# Tuning a minibinder against a tetratricopeptide repeat protein

A lone phenylalanine lay among the leucines and isoleucine of the binding site, with polar and charged side chains around them. The site belonged to a tetratricopeptide repeat protein from Nostoc sp., possibly represented here by a single domain, and the binder was a helical miniprotein of 64 residues. Every structure and outcome below was computed, and none was measured.

Target sequence: MNSAKTIKLLIKQVKYAENIRNYQEAEVLWLSIIKLKPDDVVAYVRLAKLLSDQNKTEAALALYQQALKIEPSVQIYTDLGIWLLGIRKPEEAIAAFQEALRLNPGHQNAAQAFNKLQHNSHDR

Starting binder: MTLREQARSALAIIREFLAQGADDASPEARAEYDRAERIAIIAFLEMGERRRRGEPDEDEEDEQ

Predicted structure:
């Protein structure tokens, strides 16, 4: 069985594990996917979110940064910004939304978040 | 539904969209994703504003 078929099976397995909320199994499966395809940016982001749920925030951030190093993406920068808001790091979220806007200045959700956060950080 | 529950629901939609790849998404999937981004951003911004005002976390209150 070639690596492409193995990765396809692992993705089916990890979706099932996440659906039944077996997050420890999901973590193992995402690590396996990364080992077989080290440039799979989705796997890095999904693992980052699982590690964040375990309060491993620094490791989660490193995985986001690895994903963006491989493939800069408006969607991944925006997701990073949203995640940083959820973990109470609004100054870092501003930087992430700003990077999303550099890639696509017309991304309305990132622009609205950036503008709102700039107002809040200025006054508070 | 609490702001935290709204954000969690929206993040699940974002997760599915990112896994499928943006280039292959239908217009309907892209619209759903755009709404989910907005919902998550608004919810987290409001939760942050409530914390800055010293208000209790929404999870410590009864759901709306």
């Amino acid at each position: 069985m070639n690596s492409a078929k193995t990765i396809k099976l692992l993705i089916k397995q990890v979706k099932y594990a996440e659906n039944i909320r077996n997050y420890q199994e999901a973590e193992v499966l995402w690590l396996s996917i990364i080992k077989l395809k080290p440039d799979d940016v989705v796997a890095y982001v999904r693992l980052a979110k699982l590690l964040s749920d375990q309060n491993k925030t620094e490791a989660a951030l490193a995985l986001y940064q690895q994903a963006l190093k491989i493939e800069p993406s408006v969607q991944i920068y925006t997701d990073l910004g949203i995640w940083l808001l959820g973990i109470r790091k609004p100054e870092e979220a501003i930087a992430a939304f700003q990077e999303a806007l550099r890639l696509n200045p017309g991304h309305q959700n990132a622009a609205q978040a950036f503008n709102k956060l700039q107002h809040n950080s200025h006054d508070r | 539904m609490t702001l935290r529950e709204q954000a969690r629901s929206a993040l699940a939609i974002i997760r599915e969209f990112l896994a499928q790849g943006a280039d292959d998404a239908s217009p309907e999937a892209r619209a759903e994703y755009d709404r989910a981004e907005r919902i998550a951003i608004i919810a987290f911004l409001e939760m942050g504003e409530r914390r800055r005002r010293g208000e209790p976390d929404e999870d410590e209150e009864d759901e709306q």

In the starting model, the binder's second helix supplied most of the interface, including the hydrophobic residues I41, F44 and L45. Each trial made one or more replacements in the parent sequence, meaning the best design up to that point, and was compared with it.

## 1. I14F, A22S and R51W

After I14F, A22S and R51W, the binder showed a large loss in predicted affinity. In the parent sequence, I14 in the first helix only grazed target D79 and I82, loop residue A22 brushed target Q75, and R51 in the second helix rested against target R88. The variant had no reliable binding pose. Two bulky aromatics arriving together may have been hard to accommodate, but no single replacement could be blamed.

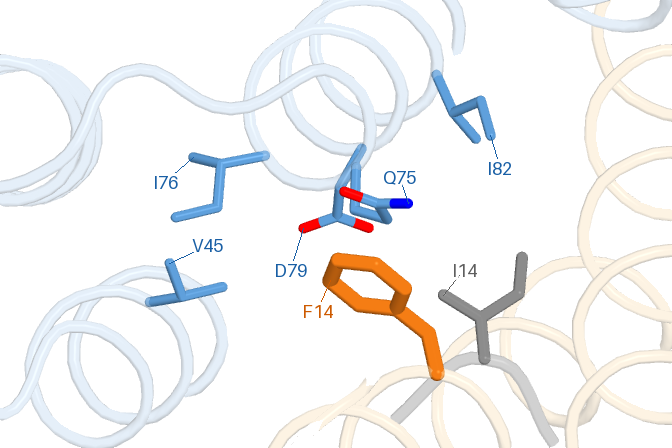
I14F near target Q75, D79 and I82, with the old side chain in gray, the new one in orange and target residues in blue. Each close-up shows one of several predicted models, with close polar atoms joined by dashes; the text counts only contacts that most of the models share.

## 2. R51E

The effect of R51E on predicted binding was negative. Binder R51 had placed its positive charge beside target R88, so a glutamate might have offered a salt bridge. Instead, the binder adopted a different pose, in which E51 lay against target S73 and V74 and hydrogen-bonded to the backbone of V74 and Q75. Reversing a charge need not repair a local repulsion, since it can also favor another arrangement altogether.

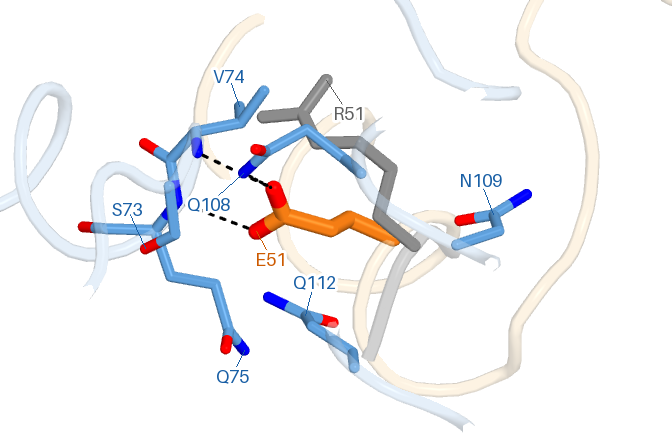
R51E near target S73, V74 and Q75, with the old binder laid onto the new pose.

## 3. R15H, L18A and I41R

Together, R15H, L18A and I41R left the modelled binder holding the target far less tightly. In the first helix, R15 had made no consistent contact, while L18 had leaned on target D79. Binder I41 had nestled among target I82, F97, N109 and A113. No convincing pose remained. Forcing a charged arginine into that largely nonpolar pocket was a plausible cause, although it was not tested alone.

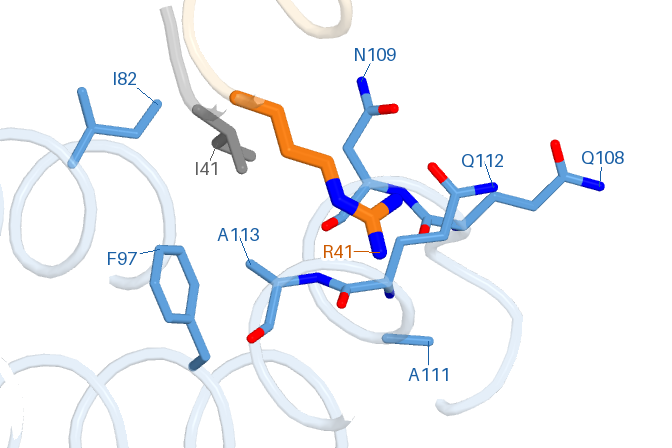
I41R near target I82, F97, N109 and A113, with the variant laid onto the earlier design's pose.

## 4. L18A, E37L and R51E

The combination of L18A, E37L and R51E severely impaired predicted binding. Binder E37, in the second helix, had lain against target T78 and N109 and formed hydrogen bonds with H107 and N109, which a leucine side chain cannot make. Alanine also shortened the side chain that had reached target D79, and R51E had already been unfavorable alone. With no dependable pose, their shares of the loss could not be separated.

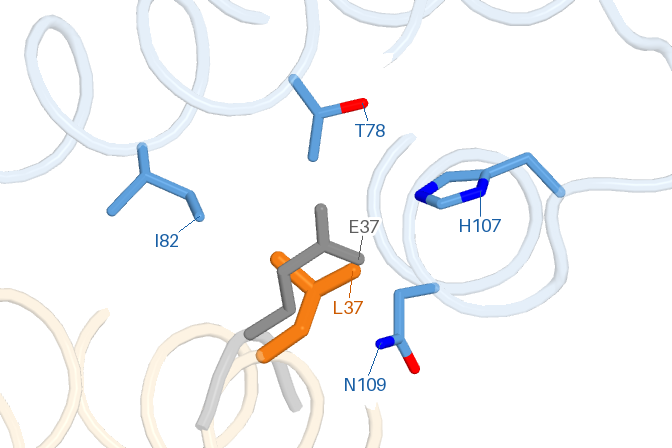
E37L near target T78, H107 and N109, with the variant laid onto the earlier design's pose.

## 5. E37A

Variant E37A, modelled against the target, suffered a large loss in affinity. Alanine offered neither the carboxylate that had bonded to target H107 and N109 nor the length that had reached T78, and the binder could no longer be placed with confidence. Position 37 evidently mattered, but this replacement could not distinguish the value of hydrogen bonding from that of filling space.

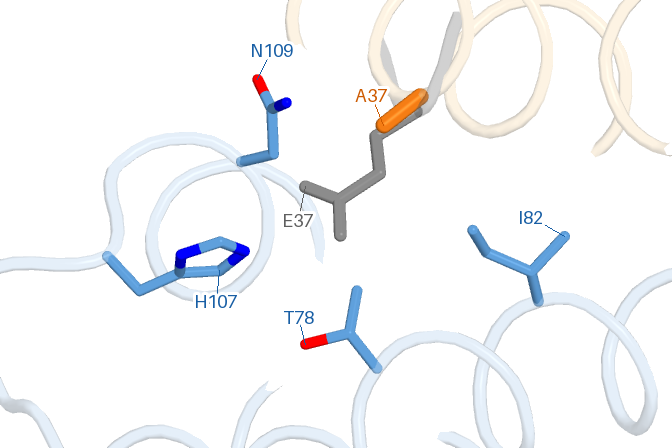
E37A near target T78, H107 and N109, with the variant laid onto the earlier design's pose.

## 6. L18A, F44Q and R51Y

With L18A, F44Q and R51Y present, the binder's predicted hold loosened greatly. The ring of F44 had covered target I82, L85 and G86, whereas the polar Q44 retained only L85. A18 lost touch with the target, and Y51 still rested on target R88. The pose shifted, and binder loop residue D57 lost its salt bridge to R88. Reduced hydrophobic coverage probably contributed.

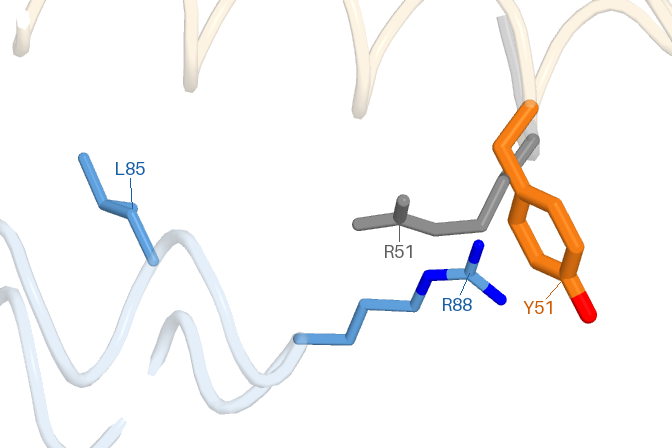
R51Y beside target L85 and R88.

## 7. R15W

After R15W, predicted affinity was about level with that of the parent sequence. The arginine had lacked a steady partner, while the tryptophan settled against target R46 and K49. Aromatic rings can pair well with such long, cationic side chains, yet the added contact brought no clear benefit, and the replacement was not kept.

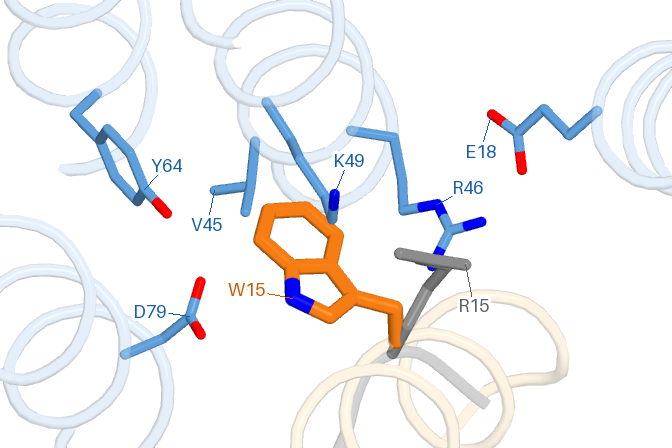
R15W beside target R46 and K49.

## 8. E37Y

The effect of E37Y on computed binding was strongly negative. The glutamate's contacts with target T78, H107 and N109 gave way to a model with no trustworthy pose. Tyrosine can form hydrogen bonds, but its rigid ring may have been too large for the space. Alongside E37A, this suggested that size and shape mattered here.

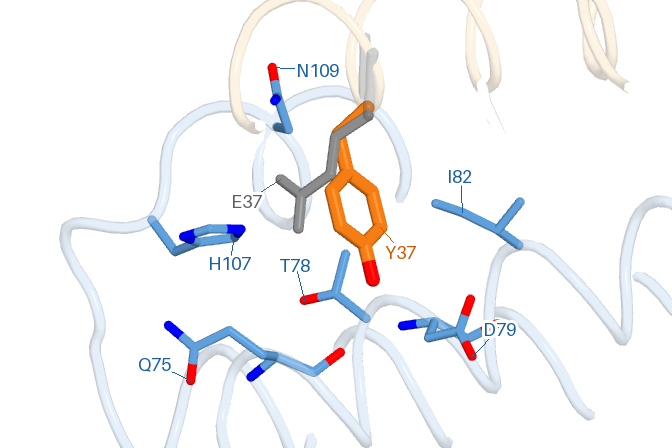
E37Y near target T78, H107 and N109, with the variant laid onto the earlier design's pose.

## 9. F44I

F44I was predicted to leave the binder attached far less tightly. Isoleucine preserved hydrophobicity, but no reliable pose emerged. A shorter, branched side chain probably could not reproduce the broad face that phenylalanine had laid across target I82, L85 and G86, where glycine's lack of a side chain leaves room for a ring.

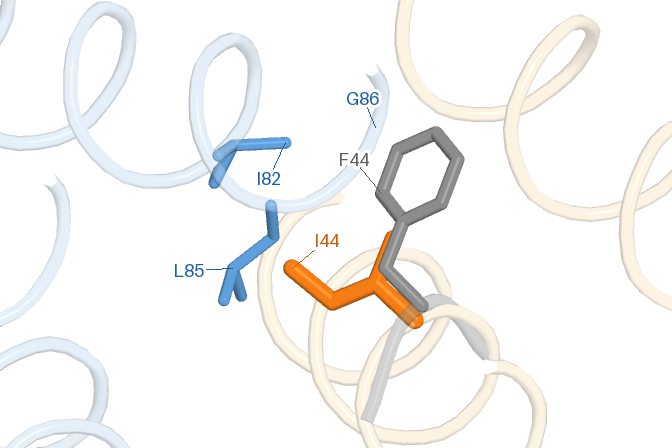
F44I near target I82, L85 and G86, with the variant laid onto the earlier design's pose.

## 10. L45F

L45F badly impaired modelled binding. The binder's leucine had fitted against target L85, K116 and L117, and with phenylalanine the complex had no convincing arrangement. The larger ring may have crowded these neighbors. As at position 44, being hydrophobic was not enough.

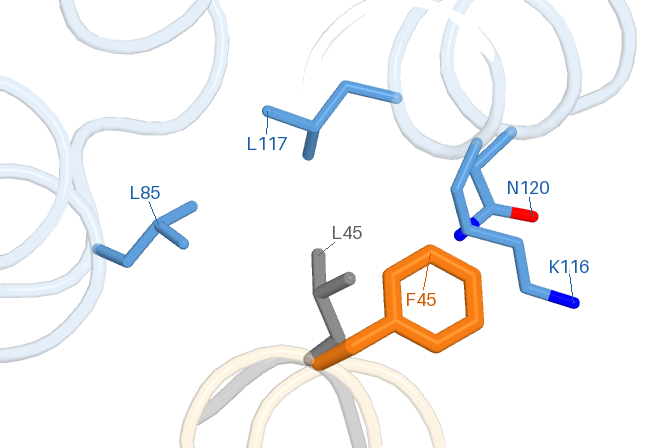
L45F near target L85, K116 and L117, with the variant laid onto the earlier design's pose.

## 11. R38E, L45F and R52L

The variant carrying R38E, L45F and R52L showed a steep fall in computed affinity. Both arginines sat in the binder's second helix, R38 skimming target N109 and R52 skimming target N120 and D123. Again no dependable pose was found. Because L45F had done comparable damage alone, the trial said little about either arginine.

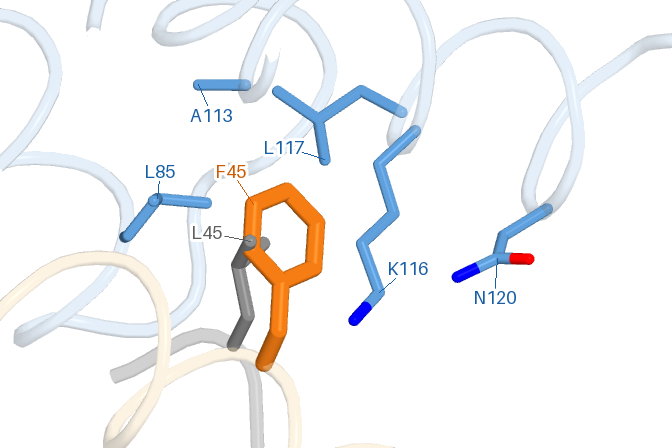
L45F near target L85, K116 and L117.

## 12. A19D

With A19D present, the binder's predicted hold tightened. A19, in the first helix, had only just reached target V42 and R46. The aspartate rested against R46 and formed a salt bridge with it, which probably explained the gain: a marginal contact had become a complementary charge pair. This variant became the parent sequence.

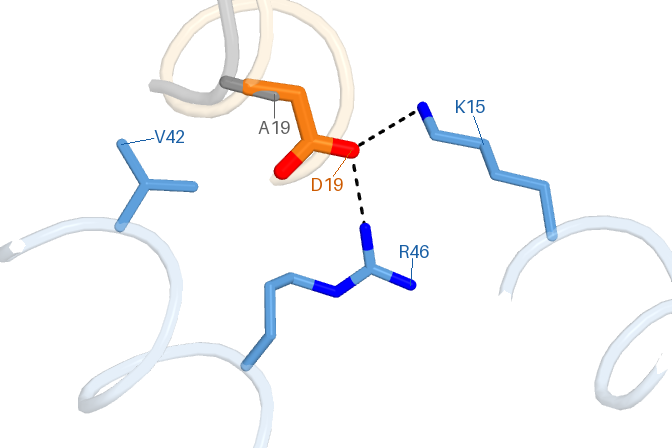
A19D near target K15, V42 and R46.

## 13. L18K, D19W and I41Y

After L18K, D19W and I41Y, predicted affinity dropped far below that of the new parent sequence. Binder L18 had been touching target Q75 and D79. Tryptophan removed the charge that paired with target R46, and tyrosine brought a large ring with a hydroxyl to the pocket by target F97. The binder could not be placed reliably, and any of the replacements might have contributed.

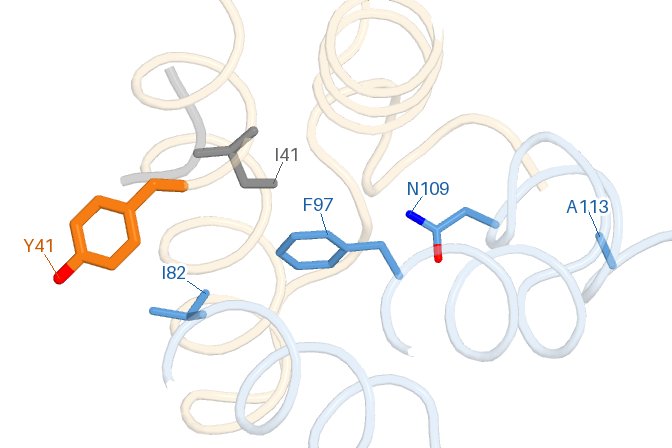
I41Y near target I82, F97, N109 and A113.

## 14. R15D, Q20N and E37L

The joint effect of R15D, Q20N and E37L on predicted binding was positive. In the parent sequence, binder R15 had come to lie against the like-charged target R46. D15 kept that contact and formed a salt bridge with target K49, though it sat near the acidic target D79. N20 brushed target K15, where Q20 had lacked a steady contact. L37 gave up the glutamate's hydrogen bonds but still fitted against target T78 and N109.

Elsewhere, binder E16 gained a salt bridge to target K15, D19 reached the same lysine, and L18 met target V42, while binder A40 lost contact with target I82. Better charge matching along the first helix was a plausible source of the gain, though no replacement was isolated. Leucine, closer to glutamate in size than alanine or tyrosine, was at least tolerated here, so its presence in trial 4 had been no verdict on it. All three replacements were carried forward.

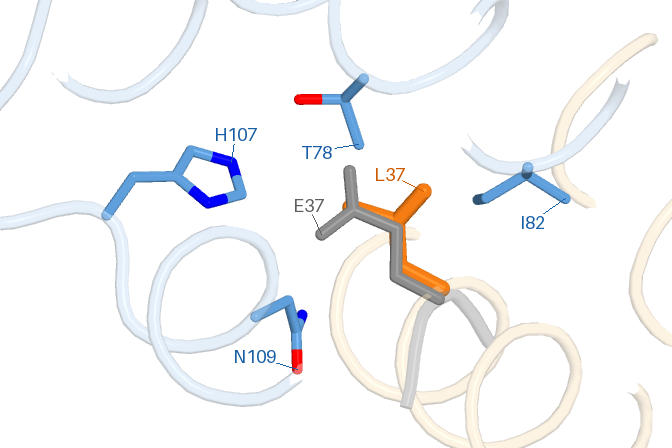
E37L near target T78, H107 and N109.

## 15. D15E, Y33F and L37A

D15E, Y33F and L37A together left the modelled binder far more weakly attached. Glutamate lengthened the side chain paired with target K49, phenylalanine removed the hydroxyl from the second-helix tyrosine resting on target Q75, and alanine cut back the side chain facing target T78 and N109. No credible pose resulted. Alanine at 37 had been damaging before, making it a reasonable but unproven suspect.

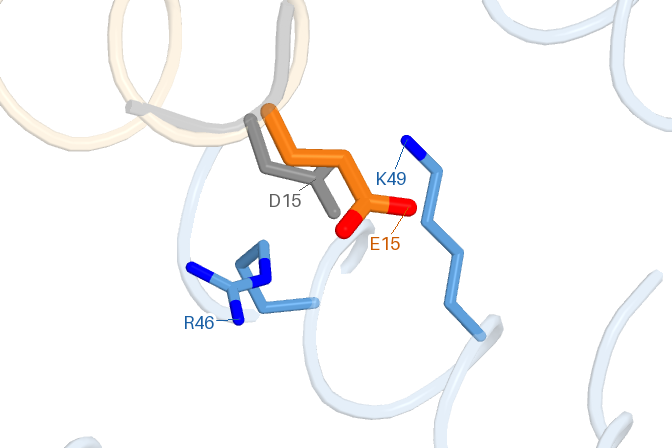
D15E near target R46 and K49, with the variant laid onto the earlier design's pose.

## 16. R38S

R38S sharply impaired predicted binding. Binder R38 had only skimmed target N109, and serine similarly brushed N109 and Q112, so the local contacts did not explain the loss. Farther away, binder L18 parted from target V42 and Y33 from target Q75. The arginine may have supported the binder's shape or orientation indirectly.

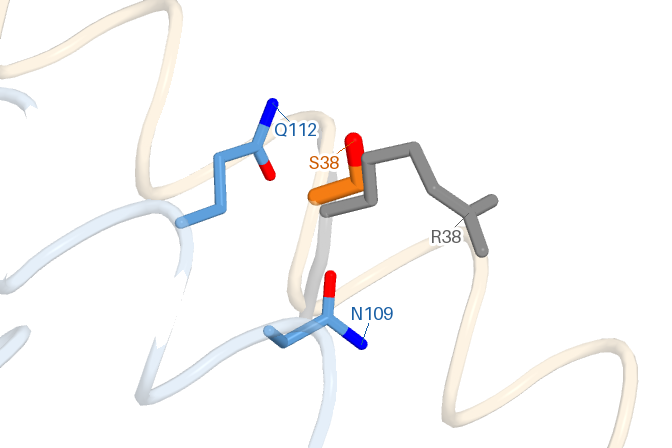
R38S near target N109 and Q112.

## 17. Y33E, R51P and R52I

The variant with Y33E, R51P and R52I showed a large loss in modelled affinity. It removed the ring lying on target Q75, the arginine against target R88 and the arginine grazing target N120, and yielded no reliable pose. Proline cannot donate a backbone hydrogen bond and may have disrupted the second helix, although its effect was not separated from the others.

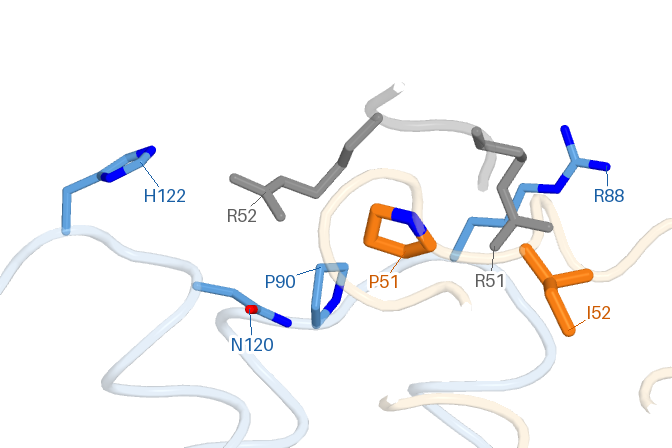
R52I and R51P near target R88 and N120, with the variant laid onto the earlier design's pose.

## The resulting design

The best design came from trial 14 and combined R15D, A19D, Q20N and E37L. Its interface was modelled with confidence, and its predicted binding was far better than that of the starting binder.

Final binder: MTLREQARSALAIIDEFLDNGADDASPEARAEYDRALRIAIIAFLEMGERRRRGEPDEDEEDEQ

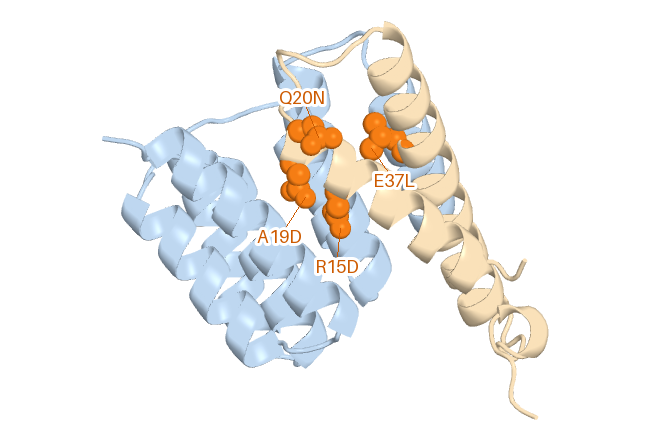
The whole final complex, with the target in pale blue, the binder in pale orange and side chains that differ from the start as orange spheres.

## What this target wants from a binder

The predictions favored a closely fitted hydrophobic face on the binder's second helix: I41 in the pocket by target F97, the ring of F44 across target I82, L85 and G86, and L45 against target L85, K116 and L117. Isoleucine at 44 and phenylalanine at 45 were each strongly disfavored, while position 41 was only varied in combinations. Position 37 accepted a medium-sized side chain against target T78 and N109, either glutamate or, in the final setting, leucine, but not alanine or tyrosine.

On the first helix, the predictions favored acidic residues facing target K15, R46 and K49. The evidence was clearest for D19, with D15 and E16 adding salt bridges in the final model. Binder L18 and Y33 supplied further packing around target V42 and Q75.

The models also argued against replacing R38 with serine or reversing the charge of R51. Neither a faint contact nor a nearby like charge was enough to mark a residue as safe to replace.